# Reading a nanobody interface one side chain at a time

The starting design was a 122-residue nanobody (VHH), modeled against a largely helical patch on a SpoVT-AbrB domain-containing protein from Thiohalobacter thiocyanaticus. All structures and binding effects here were computed, and none has been tested experimentally.

Target sequence: MPKLDSRRRITLPENLCKQAGLGPGDELACFLINDRITVTKAAPHDSRGHNLSSQVLAVYEHADRVFHSHEAAAEWMTSPQRGLGMHTPSDLLTSDEGIQQVDDLLGRIEHGDYS

Starting nanobody: QVQLVESGGGLVQAGGSLRLSCAASGLSISFLVMGWFRQAPGKEREFVAAIDFRGSTEYADSVKGRFTISRDNSKNTQYLQMNSLKPEDTAVYYCAARFIGGPAGEESYGYWGQGTQVTVSS

A model of the two together, with the target as the first chain:
Amino acid sequence: MPKLDSRRRITLPENLCKQAGLGPGDELACFLINDRITVTKAAPHDSRGHNLSSQVLAVYEHADRVFHSHEAAAEWMTSPQRGLGMHTPSDLLTSDEGIQQVDDLLGRIEHGDYS
Amino acid sequence: QVQLVESGGGLVQAGGSLRLSCAASGLSISFLVMGWFRQAPGKEREFVAAIDFRGSTEYADSVKGRFTISRDNSKNTQYLQMNSLKPEDTAVYYCAARFIGGPAGEESYGYWGQGTQVTVSS
Repeated sequence: MPKLDSRRRITLPENLCKQAGLGPGDELACFLINDRITVTKAAPHDSRGHNLSSQVLAVYEHADRVFHSHEAAAEWMTSPQRGLGMHTPSDLLTSDEGIQQVDDLLGRIEHGDYS
Repeated sequence: QVQLVESGGGLVQAGGSLRLSCAASGLSISFLVMGWFRQAPGKEREFVAAIDFRGSTEYADSVKGRFTISRDNSKNTQYLQMNSLKPEDTAVYYCAARFIGGPAGEESYGYWGQGTQVTVSS
């Protein structure tokens, strides 16, 4: 019988893992539904447009905060940037890595990374 | 999220004019390419016009010289001025948007309004 330890870990029963198609190394997703913790295999190829759209929207909102001008933010987002190896920020927003690179650069600009 | 709401559709006689509006909320249109598409009954949806944040425009050949797309950033709204209307322009007109810098094409437009009916009587 699995026990939740002090670090919130349990050993999943082998028979349940086999029935659910879970194996070692699988990425898992956890949800709370009706006071039940549901554990499923993560869908690493589940790129519903909503999640990427939300991440991309957040990057544009971050640029708005950094530049305090919609036009200035849009100009920055569509111009080559040295901090991105002369790539254009808007061109990088097609992957998690590109989104993170742009957001990191915006954070460095926002926080005055001169020290 | 970004929401688009069209207005200004209606019935107009051939040769007349109509102005469509599309108000955006949830993001400045400075970060969007704003566009119009239309779909007549029994036909595929087709591109009509688009405008980017710098004011650069693109038009379908069937509407060039008659339609003018514009934007007003202070109202977060784009417009389609339709002149010299023909019965062939009868369709549901959809406001659509995609992020700046992305690929062109209908499949890149991730935000759509519900559409507004334009009917041109002969």

Numbering runs sequentially along each chain, without an antibody scheme. In the nanobody's CDR1, Leu27 rested on target Leu57, Ser28 and Ser30 met His70, and Phe31 lay against Tyr60, Asp64, Ala73 and Ala74. In CDR2, Phe53 covered target Ala74 and Glu75, while Arg54 formed a salt bridge with Glu75. In CDR3, Phe99 contacted target Val56 and Tyr60, and Ile100 packed against Tyr60, Ala74 and Thr78, with a backbone hydrogen bond to Tyr60.

Every change below is in the nanobody. Each design was built from and compared with "the reference", the best design up to that point.

## 1. p.Phe53Arg

With p.Phe53Arg in CDR2, predicted affinity fell sharply. The phenylalanine had covered target Ala74 and Glu75, and the variant could not be placed reliably. Arginine might seem a natural partner for Glu75, but nanobody Arg54 already filled that role, and the ring's nonpolar packing probably mattered more.

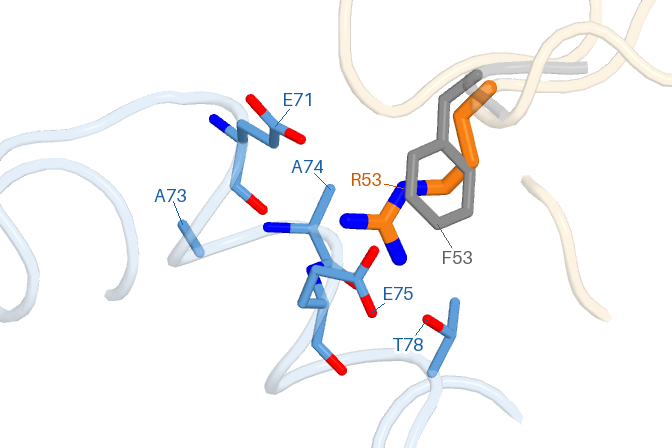
The p.Phe53Arg variant overlaid on the reference pose near target Ala74 and Glu75, with the old side chain gray, the new one orange and target residues blue. Each close-up shows one of several predicted models, with close polar atoms joined by dashes; the description keeps to bonds found in a majority of the models.

## 2. p.Gly101Leu

The CDR3 change p.Gly101Leu was predicted to bind much more weakly. Glycine had only grazed target Ser90 and Asp91, and leucine left no dependable pose. There may be little room here, or the loop may need a backbone shape that glycine adopts easily.

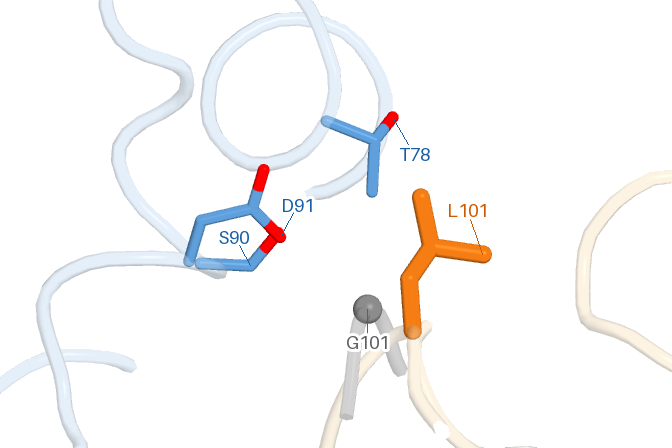
The p.Gly101Leu variant overlaid on the reference pose beside target Thr78, Ser90 and Asp91.

## 3. p.Phe31Lys

A large fall in predicted affinity followed p.Phe31Lys in CDR1. The ring had sat among target Tyr60, Asp64, Ala73 and Ala74, whereas the lysine variant found no convincing placement. Despite the nearby aspartate, this mostly nonpolar site probably accommodates a charge poorly.

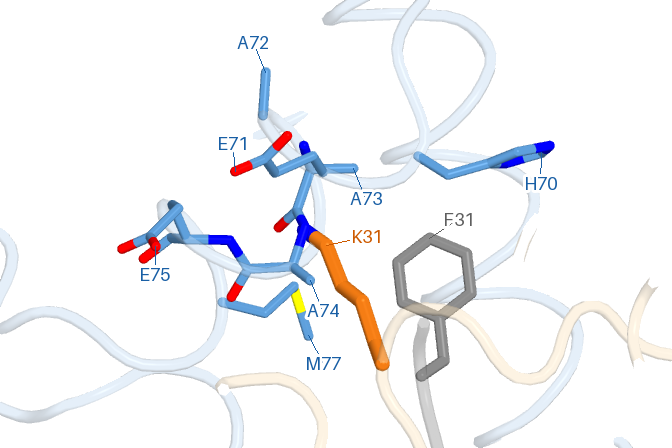
The p.Phe31Lys variant overlaid on the reference pose near target His70, Ala73 and Ala74.

## 4. p.Ser30Val and p.Ala104Ser

Together, p.Ser30Val in CDR1 and p.Ala104Ser in CDR3 raised predicted affinity, and this design became the reference. The pose shifted, and valine reached target Glu71 while keeping serine's contact with His70. Position 104 made no lasting contact in either form. Valine's extra packing surface is a plausible explanation, though neither change was tried alone.

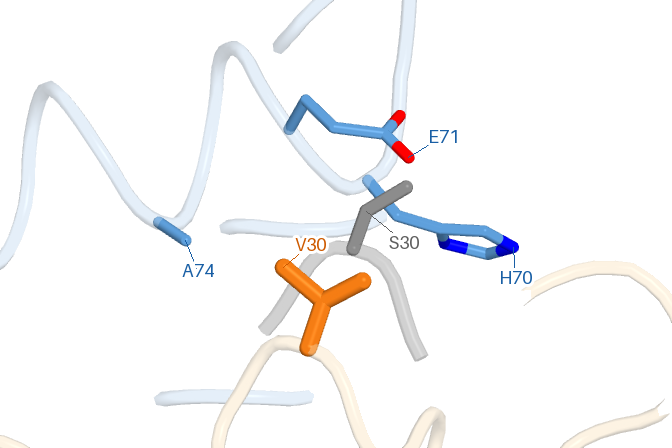
The p.Ser30Val change beside target His70, Glu71 and Ala74.

## 5. p.Tyr111Trp

The design carrying p.Tyr111Trp in CDR3 was predicted to bind more weakly. Tyrosine had brushed target Ser53, while tryptophan held no consistent contact in a shifted pose. Such a small loss does not readily explain the result.

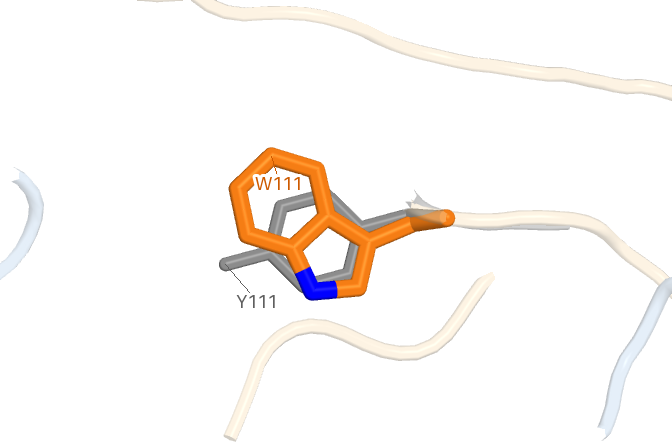
The p.Tyr111Trp change, with the reference overlaid on the new pose and no target residue close enough to draw.

## 6. p.Phe99Leu and p.Gly101Glu

Combining p.Phe99Leu and p.Gly101Glu in CDR3 lowered predicted affinity steeply, leaving no trustworthy pose. In the reference, Phe99 spanned target Val56, Leu57 and Tyr60, a patch that leucine might cover less fully. Glutamate meanwhile added bulk and negative charge near target Asp91. Either could have contributed.

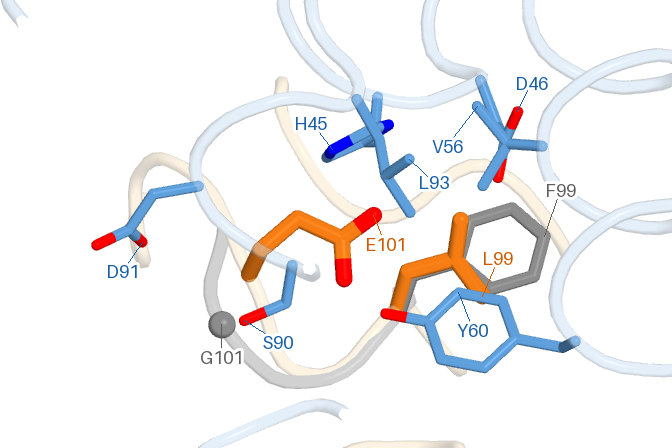
The p.Phe99Leu and p.Gly101Glu variant overlaid on the reference pose near target Val56, Tyr60, Ser90 and Asp91.

## 7. p.Phe99Leu and p.Pro103Phe

Predicted affinity fell with the CDR3 pair p.Phe99Leu and p.Pro103Phe. As the pose shifted, leucine kept target Tyr60 but lost Val56 and Leu57. Proline's faint contact with target Pro44 also disappeared. Reduced packing fits the outcome, but so would a loop loosened by losing proline.

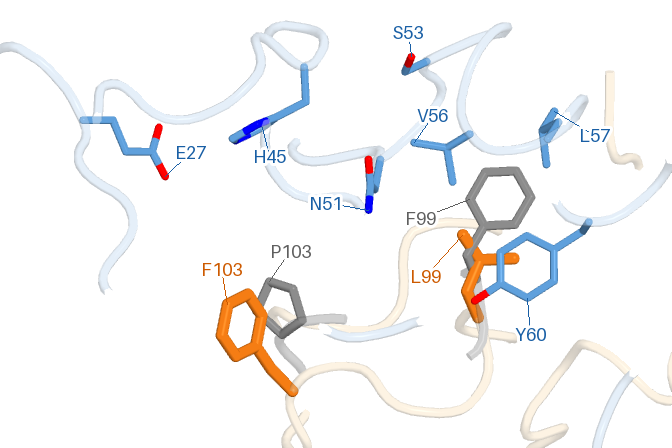
The p.Phe99Leu and p.Pro103Phe changes, with target residues including Val56, Leu57 and Tyr60.

## 8. p.Phe99Ile and p.Tyr111Leu

With p.Phe99Ile and p.Tyr111Leu, the nanobody was predicted to bind more weakly. It adopted a different pose, in which isoleucine met target Leu52 and Tyr60 but left Val56 and Leu57. Position 111 exchanged a glancing contact with target Ser53 for one with Leu52. Hydrophobicity alone apparently did not replace the two rings.

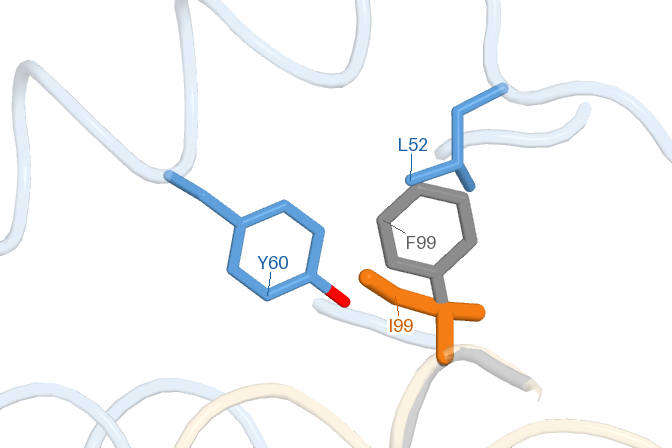
The p.Phe99Ile change near target Leu52 and Tyr60, with the reference overlaid on the new pose.

## 9. p.Phe31Tyr

Adding a hydroxyl through p.Phe31Tyr caused a large drop in predicted affinity. Phenylalanine's fit against target Tyr60, Asp64, Ala73 and Ala74 gave way to an uncertain placement. The site may lack room for the extra oxygen, or a suitable hydrogen-bond partner for it.

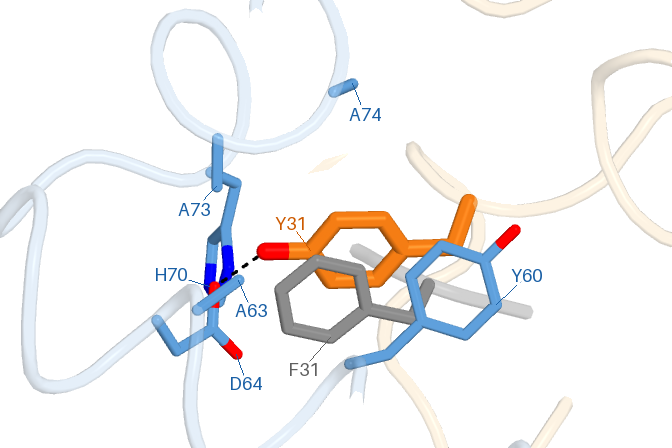
The p.Phe31Tyr change among target Tyr60, Ala63, Asp64, His70, Ala73 and Ala74.

## 10. p.Leu27Ile and p.Ile100Gly

The design with p.Leu27Ile in CDR1 and p.Ile100Gly in CDR3 was predicted to bind far more weakly. No reliable pose emerged. Glycine could in principle keep the backbone hydrogen bond to target Tyr60, but has no side chain to pack against Tyr60, Ala74 and Thr78. That seems the likelier cause, although altered branching at position 27, beside target Leu57, may also have mattered.

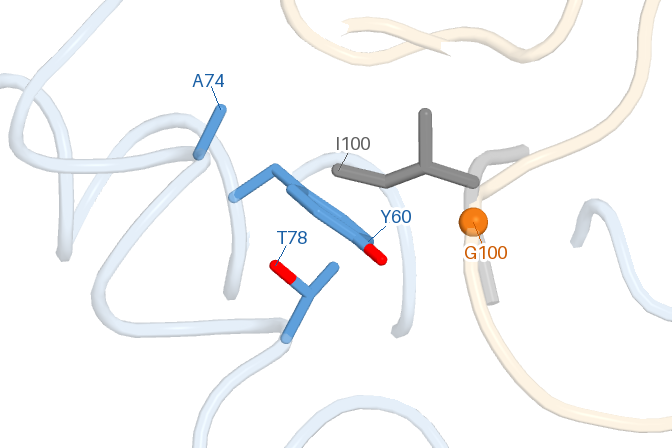
The p.Ile100Gly change beside target Tyr60, Ala74 and Thr78.

## 11. p.Gly110Pro

Predicted affinity rose with p.Gly110Pro in CDR3, making this the reference. Glycine had no persistent target contact, while proline lightly touched target Ala43 and Ser53 in a shifted pose. Those contacts seem too slight to explain much, so proline may have helped by stiffening the loop in a useful shape.

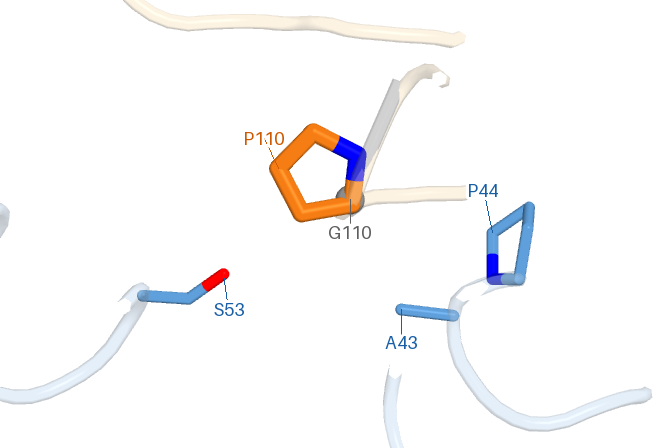
The p.Gly110Pro change near target Ala43, Pro44 and Ser53, with the preceding reference overlaid on the new pose.

## 12. p.Phe99Met and p.Tyr111Trp

Pairing p.Phe99Met with p.Tyr111Trp made predicted affinity fall a long way. The pose shifted, and methionine contacted target Leu52 and Tyr60 while giving up Val56 and Leu57. Tryptophan packed against target Leu52 and Leu57, where tyrosine had only skimmed Ser53 and Leu57. That extra packing apparently did not compensate, and tryptophan alone had already been unfavorable in design 5.

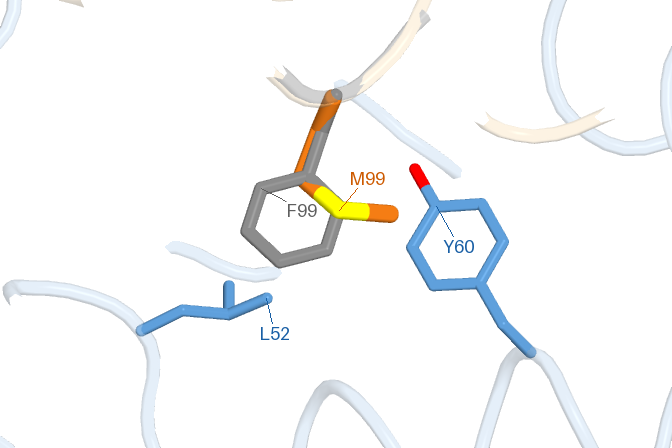
The p.Phe99Met change near target Leu52 and Tyr60, with the reference overlaid on the new pose.

## 13. p.Phe31Lys and p.Phe99Leu

The combination of p.Phe31Lys and p.Phe99Leu was predicted to bind much more weakly. It removed two rings that contacted target Tyr60, one of which, Phe31, now also reached His70. The variant had no credible placement, as with the lysine alone in design 3, so leucine's share is unclear.

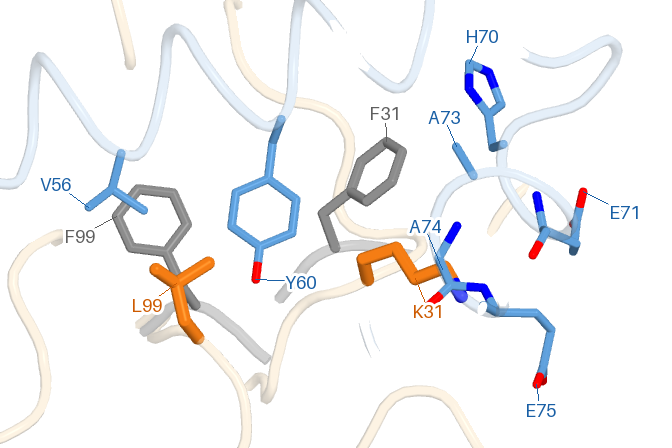
The p.Phe31Lys and p.Phe99Leu variant overlaid on the reference pose near target Val56, Tyr60, His70 and Ala74.

## 14. p.Phe31Asp and p.Ile100Thr

With p.Phe31Asp and p.Ile100Thr, predicted affinity dropped sharply and the pose became unreliable. Both original side chains had packed against target Tyr60 and Ala74. Polar replacements probably suit that surface poorly, and aspartate may also have been repelled by target Asp64.

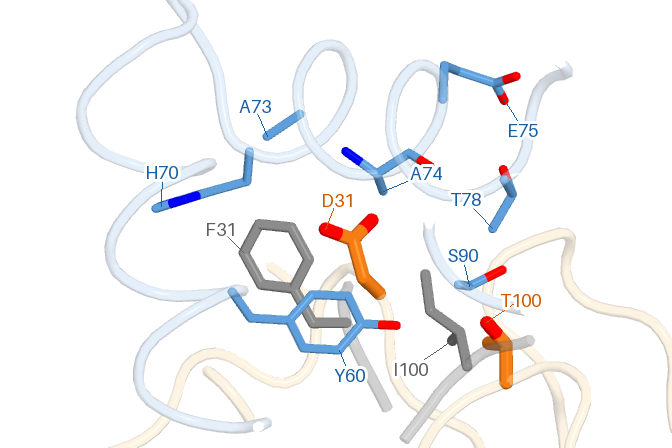
The p.Phe31Asp and p.Ile100Thr variant overlaid on the reference pose near target Tyr60, Ala73, Ala74 and Thr78.

## 15. p.Ser108Gly

The CDR3 change p.Ser108Gly lowered predicted affinity. Serine's hydrogen bond to target His45 vanished and the pose shifted. Nanobody Phe53 gained target Thr78, but Val30 lost Glu71, and Ile100 lost its packing against Tyr60 and Ala74. The serine may therefore have helped position the wider interface.

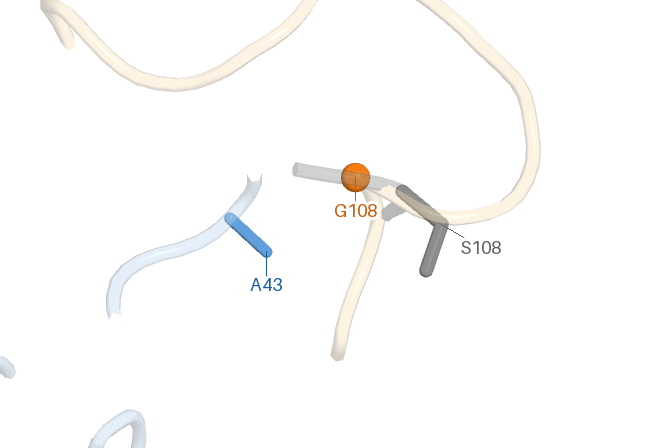
The p.Ser108Gly change near target Ala43, with the reference overlaid on the new pose.

## 16. p.Gly101His and p.Tyr109Ala

Much weaker binding was predicted for p.Gly101His with p.Tyr109Ala, both in CDR3. No dependable pose was found. Histidine added bulk near target Ser90 and Asp91, echoing designs 2 and 6. Tyr109 had no regular target contact, though it might have supported the loop.

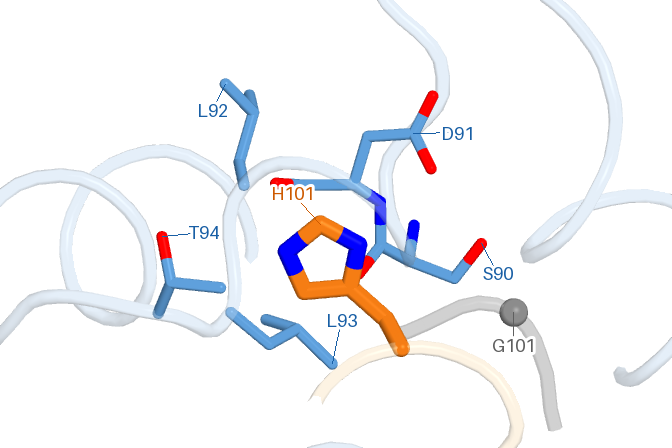
The p.Gly101His change overlaid on the reference pose near target Ser90, Asp91 and Leu93.

## 17. p.Phe31Leu and p.Gly102Gln

With p.Phe31Leu in CDR1 and p.Gly102Gln in CDR3, the nanobody was predicted to bind more tightly and became the reference. Leucine gave up target His70 but kept Tyr60, Asp64, Ala73 and Ala74. Position 102 traded a light touch on target Ser90 for one on Val56, and in the shifted pose nanobody Leu27 gained target Glu61. Position 31 thus seems to need nonpolar packing without requiring a ring, although the gain cannot be assigned to either change alone.

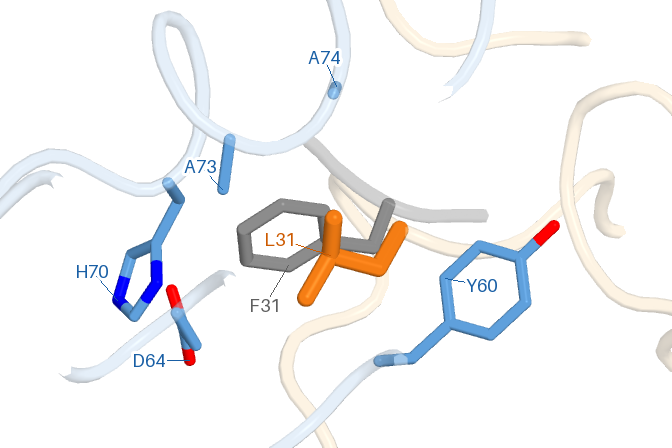
The p.Phe31Leu change among target Tyr60, Asp64, His70, Ala73 and Ala74.

## The resulting nanobody

Design 17 was the best overall, carrying p.Ser30Val, p.Phe31Leu, p.Gly102Gln, p.Ala104Ser and p.Gly110Pro. It was predicted to bind much more tightly than the starting design, with moderate confidence in the modeled interface.

Final sequence: QVQLVESGGGLVQAGGSLRLSCAASGLSIVLLVMGWFRQAPGKEREFVAAIDFRGSTEYADSVKGRFTISRDNSKNTQYLQMNSLKPEDTAVYYCAARFIGQPSGEESYPYWGQGTQVTVSS

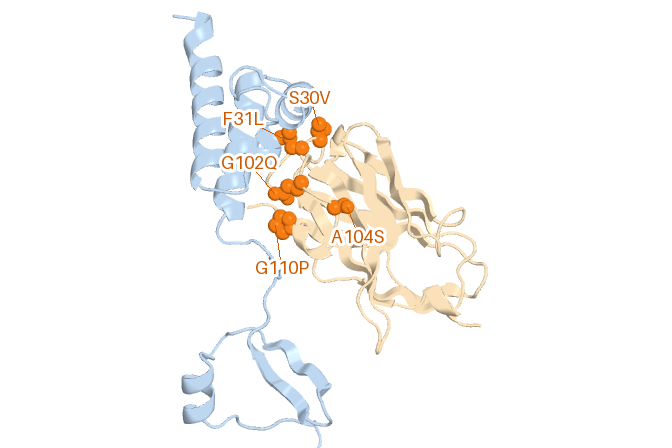
The whole final complex, with the target pale blue, the nanobody pale orange and side chains that differ from the start as orange spheres.

The predictions favored nonpolar packing around target Tyr60 and Ala74. That meant leucine or phenylalanine at nanobody position 31, isoleucine at 100 with its backbone bond to Tyr60, and phenylalanine at 99 across Val56, Leu57 and Tyr60, although 99 and 100 were only changed in pairs. Around this core, nanobody Val2 and Leu27 met target Leu57, Ser28 and Val30 met His70, and Phe53 covered Ala74 and Glu75. Nanobody Arg54 supplied a salt bridge to Glu75 and a hydrogen bond to Thr78.

In CDR3, the models also favored glycine at 101, serine at 108 and proline at 110. They argued against charge or a hydroxyl at 31, arginine at 53, bulk at 101, tryptophan at 111, and giving up the nonpolar coverage at 99 and 100.